# Side-chain substitutions at the interface between a minibinder and DegU

A methionine near the end of a helix in the transcriptional regulatory protein DegU marked the site examined here, and all three helices of a 70-residue minibinder converged on it. Every structure and binding outcome described below came from computation rather than experiment.

Target sequence: MTTAATPITIMVTEDHGIVRQGIISILERQPDFTIVAEAKDGLEAVALYATHQPDITLMDLRMPNLEGVEAITRIREYSPDARIIILTTYDTDEDIYRGLQAGARGYILKDADFEDLVDAVRTVHKGKRYLPPNVALKLAERMDTEELTEREQDVLNLMVLGTSTPALAKALNISEGTVKFHINHIFQKLGVNDRTQAVIAALRRGLVRLDD

Starting binder sequence: MSEAEKAKKWRKRREKIIANINKEEAKILLEEVKFTIDVLEEAGKGHKEIEIRIGQYKELKKDLEKFLKQ

Predicted starting complex, target first:
């Protein structure tokens, strides 16, 4: 019997070294998988993608220097056929939507079984989406959800006070990219499309109050 | 919650969305809804709860298309 032996080439993007090596160890157990690149952040992922052109890219959402959604966008600008699987701890409807809308073909939570990770790689390599039912249901809840998360409320409170994005990042001890993510999430939940509208909506709807 | 109560809640939610949206925003939302339907149909075929959600999204799609036609 003749077996087609074309390997699936994989790049793994993960900023934590122990986690990255664990992912690689799982994938390397498969005789038809070849790890061709390891990226420690989104900027490195974009550069290594251009060099190695892997069949499958595993992409974390939250990384230093360039976050995963932005990395996906950049990769797909010059390689529209890029097959990218998000592998992350984040499962909000907004994270799921933004990742898939940017062009990811799969979405896996880091607590998934290793068989699910292998299955995701094979599924996406065949040209199909990989979306576990629990993740799909979370995506579907997007139109139901109107309430701000605690972190989004913190961001909105500071936005009403005129706090800039850099100052928000400093005050909340998070990256500017994470601040922008929260701001976009607030816009979608409030049904507005800029900061001024968000502030007006927050005040009119009583979502914040002006402290003395 | 009964299925009738869920359907009523979803209808009220859809009405609220339409009441608070202009045509430019509705075009953007329609594209999101279409994308979400495509994703759910591809990934969730055969899963009962996902199929129910697809139906809900198709109802919202129809409402948005009607709004944009006016």

This methionine, target M143, was surrounded by binder W10, L29, Y57 and L60. The binder's second helix lay across a largely nonpolar surface that included target Y97, L100, L131, A136 and L139, while salt bridges reached target R129, R142, D144 and E146. Throughout, residues numbered above 70 belong to DegU and the others to the binder. Each mutant was made from the working design, the best sequence up to that point, and its substitutions were kept only if predicted binding improved.

## 1. E32Y

Binder E32, in helix 2, rested against target Y97 and formed a salt bridge with R142. The E32Y mutant was predicted to be a weaker binder than the working design. The tyrosine contacted Y97, L139, R142 and F181 and hydrogen-bonded to the L139 backbone, but this broader contact probably did not repay the lost charge pair.

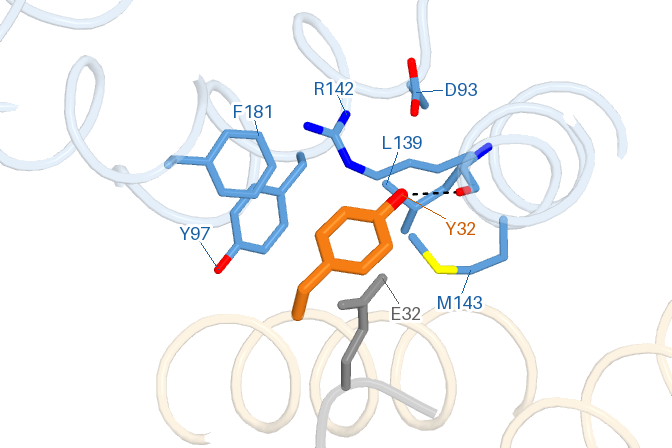
E32Y is shown near target Y97, L139, R142 and F181, with the old side chain gray, the new one orange and target residues blue. Each close-up shows one of several predicted models, with close polar atoms joined by dashes; the text follows the consensus of the predictions, so the two can differ.

## 2. Y57L

In helix 3, binder Y57 lay against target A140 and M143 and hydrogen-bonded to the A140 backbone. In the model, Y57L rendered the binder less sticky toward the target. Leucine retained only the M143 contact, and binder E49 now sat close to the similarly charged target E141. Both the separation from A140 and this repulsion may have contributed.

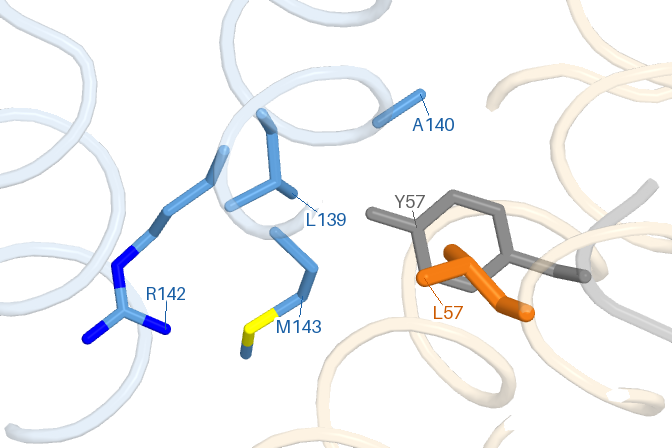
Y57L is shown beside target A140 and M143.

## 3. E25R, F35A and R53K

In helix 2, binder E25 grazed target N193 and F35 covered Y97, L100 and Q101, while R53 in helix 3 contacted A140 and paired with D144. With all three replaced, computed binding was weaker than that of the working design.

R25 reached target F187 and hydrogen-bonded to N193 and the V192 backbone, and K53 preserved the arginine's contacts. A35, however, only brushed Y97, and binder L60 left M143. Removing the aromatic ring from a nonpolar patch was a plausible cause, although it was not tested alone.

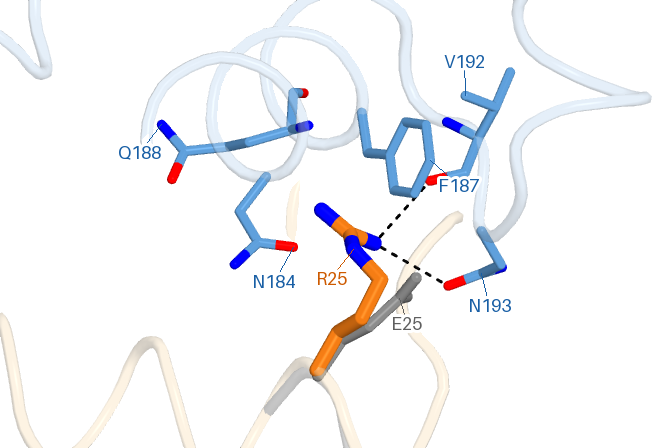
E25R is shown near target F187, V192 and N193, with the old binder laid onto the new pose.

## 4. E32D, I50W and R53Q

Binder E32 and R53 formed salt bridges with target R142 and D144, respectively, and I50 in helix 3 sat against P133 and L137. The triple mutant showed greatly reduced predicted binding, and it could not be placed reliably on the target. A shortened acid, a bulky indole and a lost positive charge could each have disturbed the fit, but their effects could not be separated.

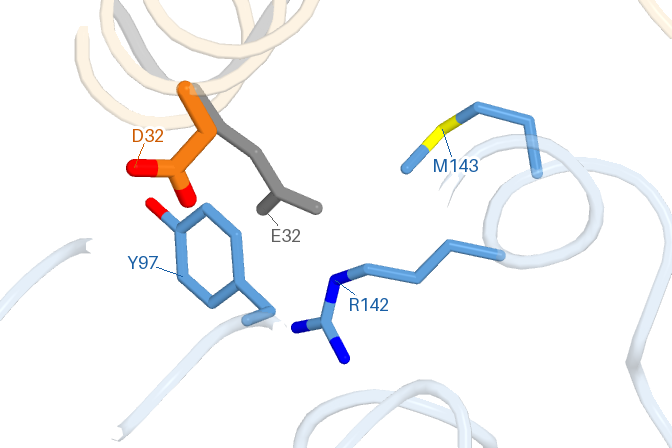
E32D is shown near target Y97 and R142, with the mutant laid onto the earlier design's pose.

## 5. R13H, V39E and L60I

Binder R13, in helix 1, hydrogen-bonded to the target M143 backbone and paired with E146. V39 in helix 2 touched R129 and L139, and L60 in helix 3 touched M143. The predicted change in binding for the three substitutions was a decrease.

H13 kept the backbone bond but lost E146, and I60 stayed on M143. E39 contacted L100 and L139 and formed a salt bridge with R129, while binder E42 lost its own bridge to that arginine. The new acid may thus have merely exchanged one ion pair for another while bringing charge near two leucines, though its share of the decrease was unresolved.

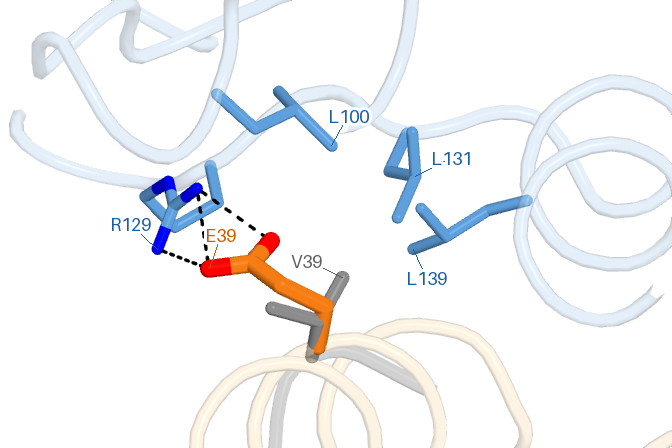
V39E is shown among target L100, R129, L131 and L139.

## 6. F35K, V39I and H47N

Binder F35 and V39 together covered target Y97, L100, Q101, R129 and L139, and H47, in the loop after helix 2, leaned on P133. This mutant was predicted to be a far weaker binder than the working design, and no dependable bound arrangement emerged. A charged lysine would be expected to suit the phenylalanine's nonpolar surroundings poorly, but the other two substitutions could also have mattered.

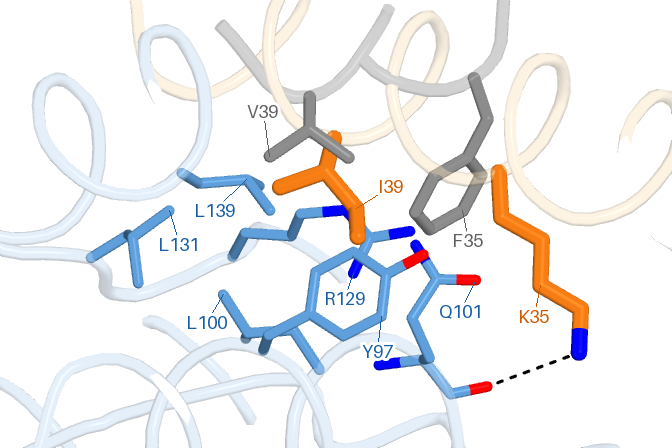
V39I and F35K are shown with target Y97, L100, Q101, R129 and L139.

## 7. R13K

Binder R13 engaged both the backbone of target M143 and the side chain of E146. R13K left the modelled binder about as sticky toward the target as before. Lysine kept the backbone hydrogen bond without the salt bridge, and binder I50 lost contact with P133. Neither lost interaction therefore appeared essential, and arginine remained in the working design.

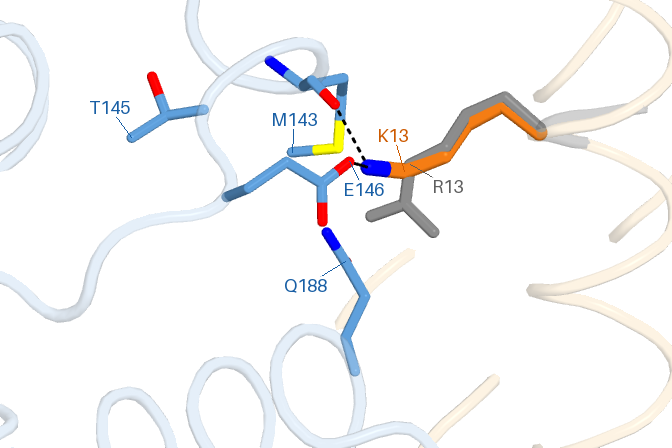
R13K is shown near target M143 and E146, with the old binder laid onto the new pose.

## 8. R13Y

The same arginine, with its links to target M143 and E146, was next replaced by tyrosine. Predicted binding was much weaker than that of the working design. Y13 lay against M143 without the hydrogen bond, and the binder shifted, separating E49 from target L137 and L60 from M143. Since lysine had been tolerated, the rigid ring or the missing backbone bond seemed a likelier cause than the lost salt bridge.

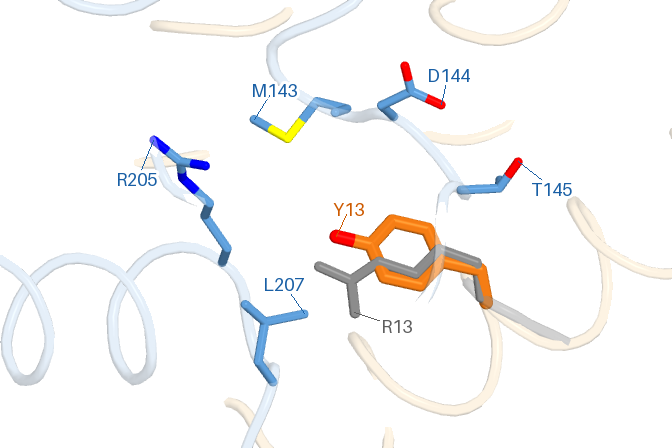
R13Y is shown near target M143, D144 and T145, with the old binder laid onto the new pose.

## 9. E25Q

Binder E25, early in helix 2, made only glancing contact with target N193. The E25Q mutant showed improved predicted binding and became the working design.

The binder moved, and Q25 hydrogen-bonded to the backbone of target L203. Binder N20 gained a hydrogen bond to the G206 backbone and contacts with G206 and V208, whereas I50 left P133 and L60 left M143. Unlike a carboxylate, an amide can donate a hydrogen bond to a backbone carbonyl, which may have favored this position near the target's C-terminus.

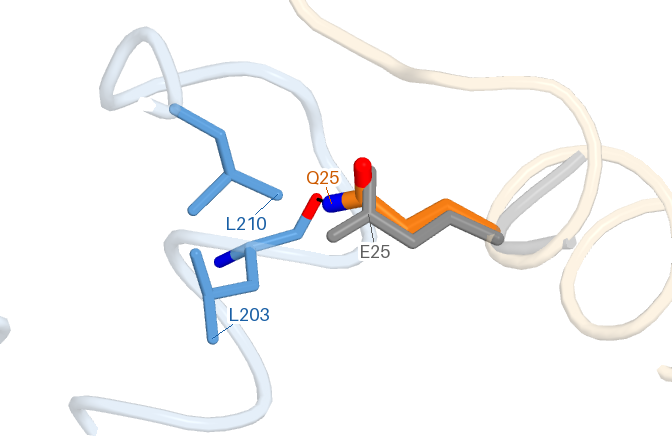
E25Q is shown near target L203 and L210, with the old binder laid onto the new pose.

## 10. L29R

Binder L29, in helix 2, made a nonpolar contact with target M143. For L29R, the computed change in binding was a decrease. Arginine only skimmed Q188, and although binder Q56 reached M143, N20 lost its hold on G206 and V208. The substitution apparently traded useful packing for a charge that had no partner in this arrangement.

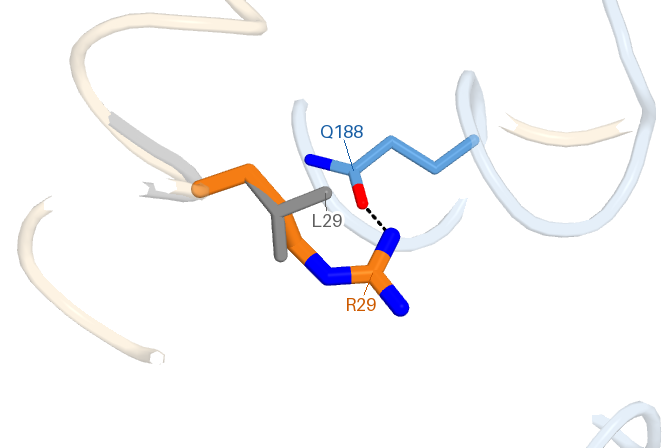
L29R is shown near target Q188, with the old binder laid onto the new pose.

## 11. Y57I

Binder Y57 still contacted target A140 and M143 and hydrogen-bonded to the A140 backbone. The Y57I mutant was predicted to be a stronger binder than the working design, and the substitution was carried forward with E25Q.

Isoleucine touched only A140, and binder R53 gained contact with target E141. The tyrosine's hydrogen bond thus appeared dispensable here. Isoleucine kept the A140 contact that leucine had lost, which might explain their different outcomes, but the two were tested in different backgrounds.

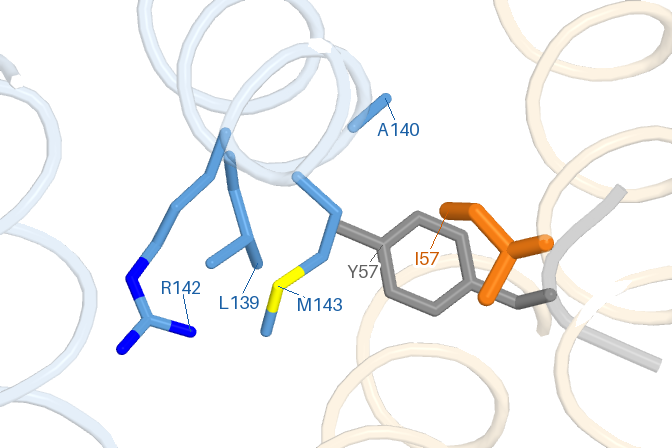
Y57I is shown beside target A140 and M143.

## 12. R13K

In the repositioned binder, R13 hydrogen-bonded to the backbone of target R205 and lay against L207. Here R13K rendered the binder neither appreciably more nor less sticky in the model, and it was not retained. Lysine instead paired with target D144 and hydrogen-bonded to the T145 backbone, presumably an exchange of similar value.

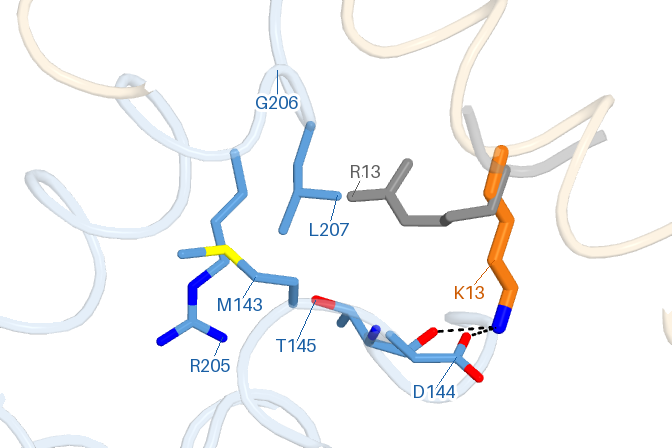
R13K is shown with target D144, T145, R205 and L207.

## 13. I50V

Binder I50, in helix 3, rested on target L137. The predicted binding of I50V was about on par with that of the working design, so isoleucine stayed. Valine touched both A136 and L137, while binder N20 lost contact with V208 and R209. A slightly smaller branched side chain seemed sufficient for this nonpolar surface.

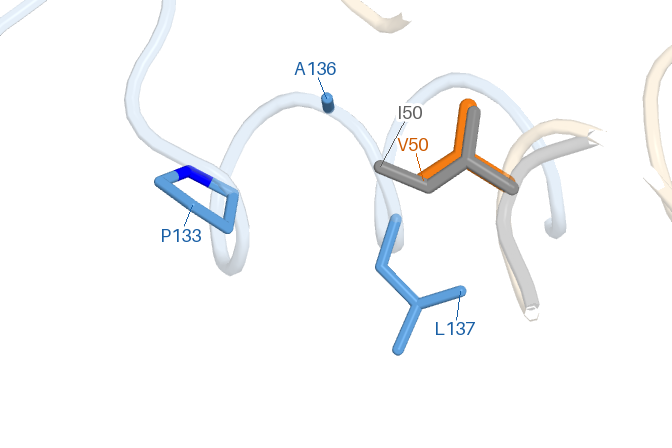
I50V is shown beside target P133, A136 and L137.

## 14. N20G

At the end of helix 1, binder N20 hydrogen-bonded to the target G206 backbone and contacted G206, V208 and R209. The N20G mutant showed reduced binding in the calculation. Glycine scarcely reached G206, and binder I17, I28 and L29 lost target contacts, although I50 regained P133 and I57 reached M143. Loss of the amide probably loosened this end of the interface, and glycine's flexibility may have added to the cost.

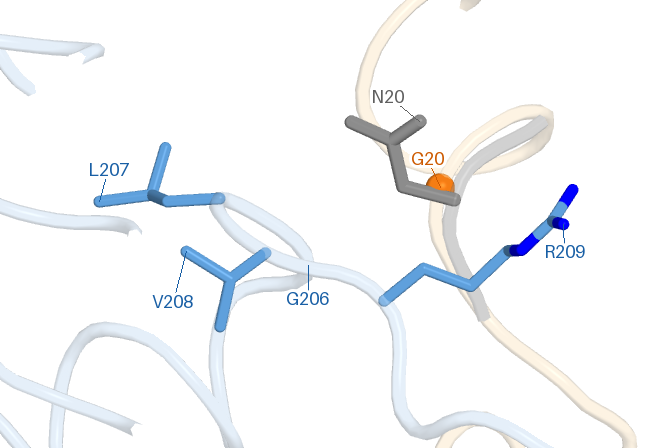
N20G is shown near target G206, V208 and R209.

## 15. N20V

The same asparagine, held against target G206, V208 and R209, was then changed to valine. The predicted effect on binding was a decrease. V20 found no lasting partner, and the binder shifted, losing the bond from Q25 to target L203 and the contacts of I17 with R205 and L29 with M143. I50 and I57 made the same gains as with glycine. Both results suggested that the polar amide mattered in this arrangement.

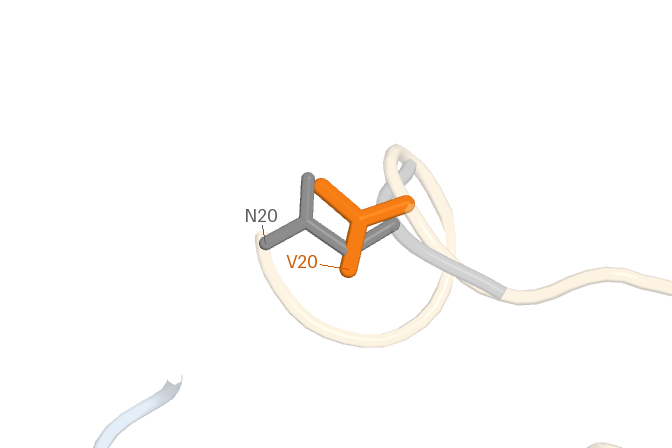
N20V is shown with the old binder laid onto the new pose and no target residue close enough to be drawn.

## 16. L40K

Binder L40, in helix 2, nestled against target A136, L139 and A140. The L40K mutant was predicted to be a far weaker binder than the working design, and its position on DegU could not be established with confidence. These nonpolar side chains offered nothing to offset an ammonium group, so the cost of burying a charge was the likely explanation.

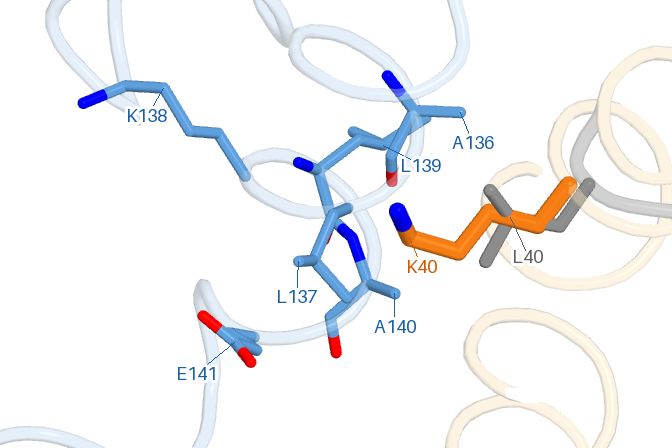
L40K is shown near target A136, L139 and A140, with the mutant laid onto the earlier design's pose.

## 17. R13K, L29R and T36I

Binder R13 contacted target L207 and the R205 backbone, while in helix 2 L29 touched M143 and T36 touched L139. Together, the three substitutions rendered the modelled binder stickier toward the target, and all were kept.

The binder shifted again. K13 lay against D144, R29 paired with E147 and hydrogen-bonded to the M143 and T145 backbones, and I36 spanned Y97, L139 and M143. Binder K16 and I17 engaged E146, whereas W10 left M143, I17 left R205 and N20 lost its bond to G206. Separately, R13K had been neutral and L29R unfavorable, the latter in an earlier background. The more hydrophobic I36 may have supported a position in which R29 found partners, but T36I was never tested alone, so the gain belonged to the combination.

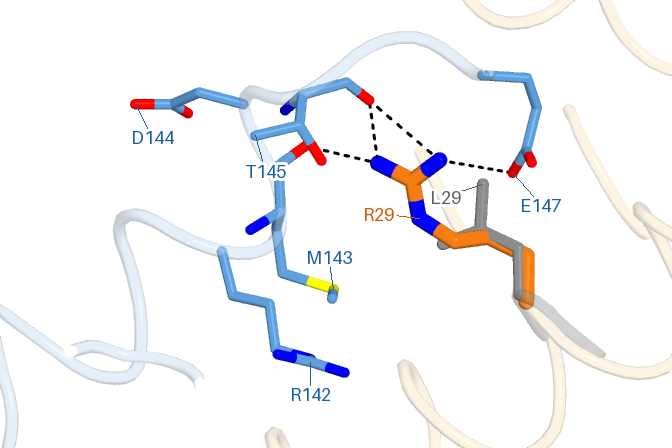
L29R is shown near target M143, T145 and E147, with the old binder laid onto the new pose.

## The resulting design and the preferences of the site

The best design overall was mutant 17, which carried R13K, E25Q, L29R, T36I and Y57I. It was predicted to bind far better than the starting design, and its interface was modelled with confidence.

Final binder sequence: MSEAEKAKKWRKKREKIIANINKEQAKIRLEEVKFIIDVLEEAGKGHKEIEIRIGQIKELKKDLEKFLKQ

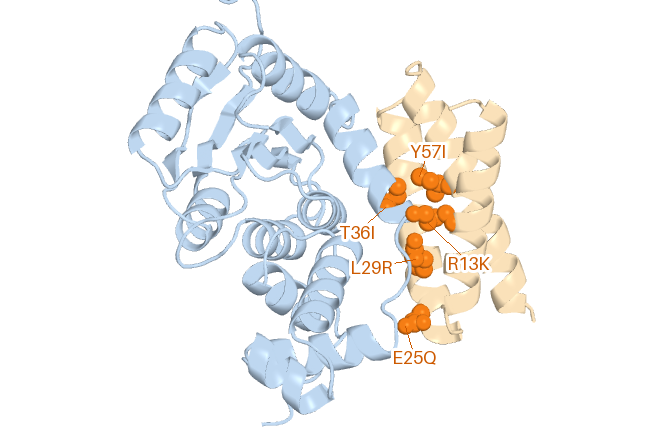
The whole final complex is shown with the target pale blue, the binder pale orange and the side chains that differ from the start as orange spheres.

The predictions favored a nonpolar face on binder helix 2, with F35 over target Y97 and L100, I36 and V39 on L139, and L40 on A136. Helix 3 extended this face with branched aliphatic side chains: isoleucine or valine at position 50 beside target L137, and isoleucine at 57 against A140 and M143. Binder V33 and L60 completed the packing around the methionine.

Around this core, the favored design matched the target's charges. Binder E32 faced R142 and E42 faced R105 and R129, while K16, R29 and R53 met E146, E147 and D144, respectively. Position 13 accepted either arginine or lysine, and position 25 favored glutamine over glutamate. The value of N20 and R29 appeared to depend on how the binder sat.

The predictions argued against lysine at position 40, tyrosine at 13 or 32 and, in the backgrounds tested, leucine at 57 and glycine or valine at 20. Less directly, the combined mutants cautioned against removing the ring at 35, placing an acid at 39 or greatly enlarging 50. Overall, the models favored hydrophobic side chains at the center of the site, with charged ones placed where the target could offer a partner.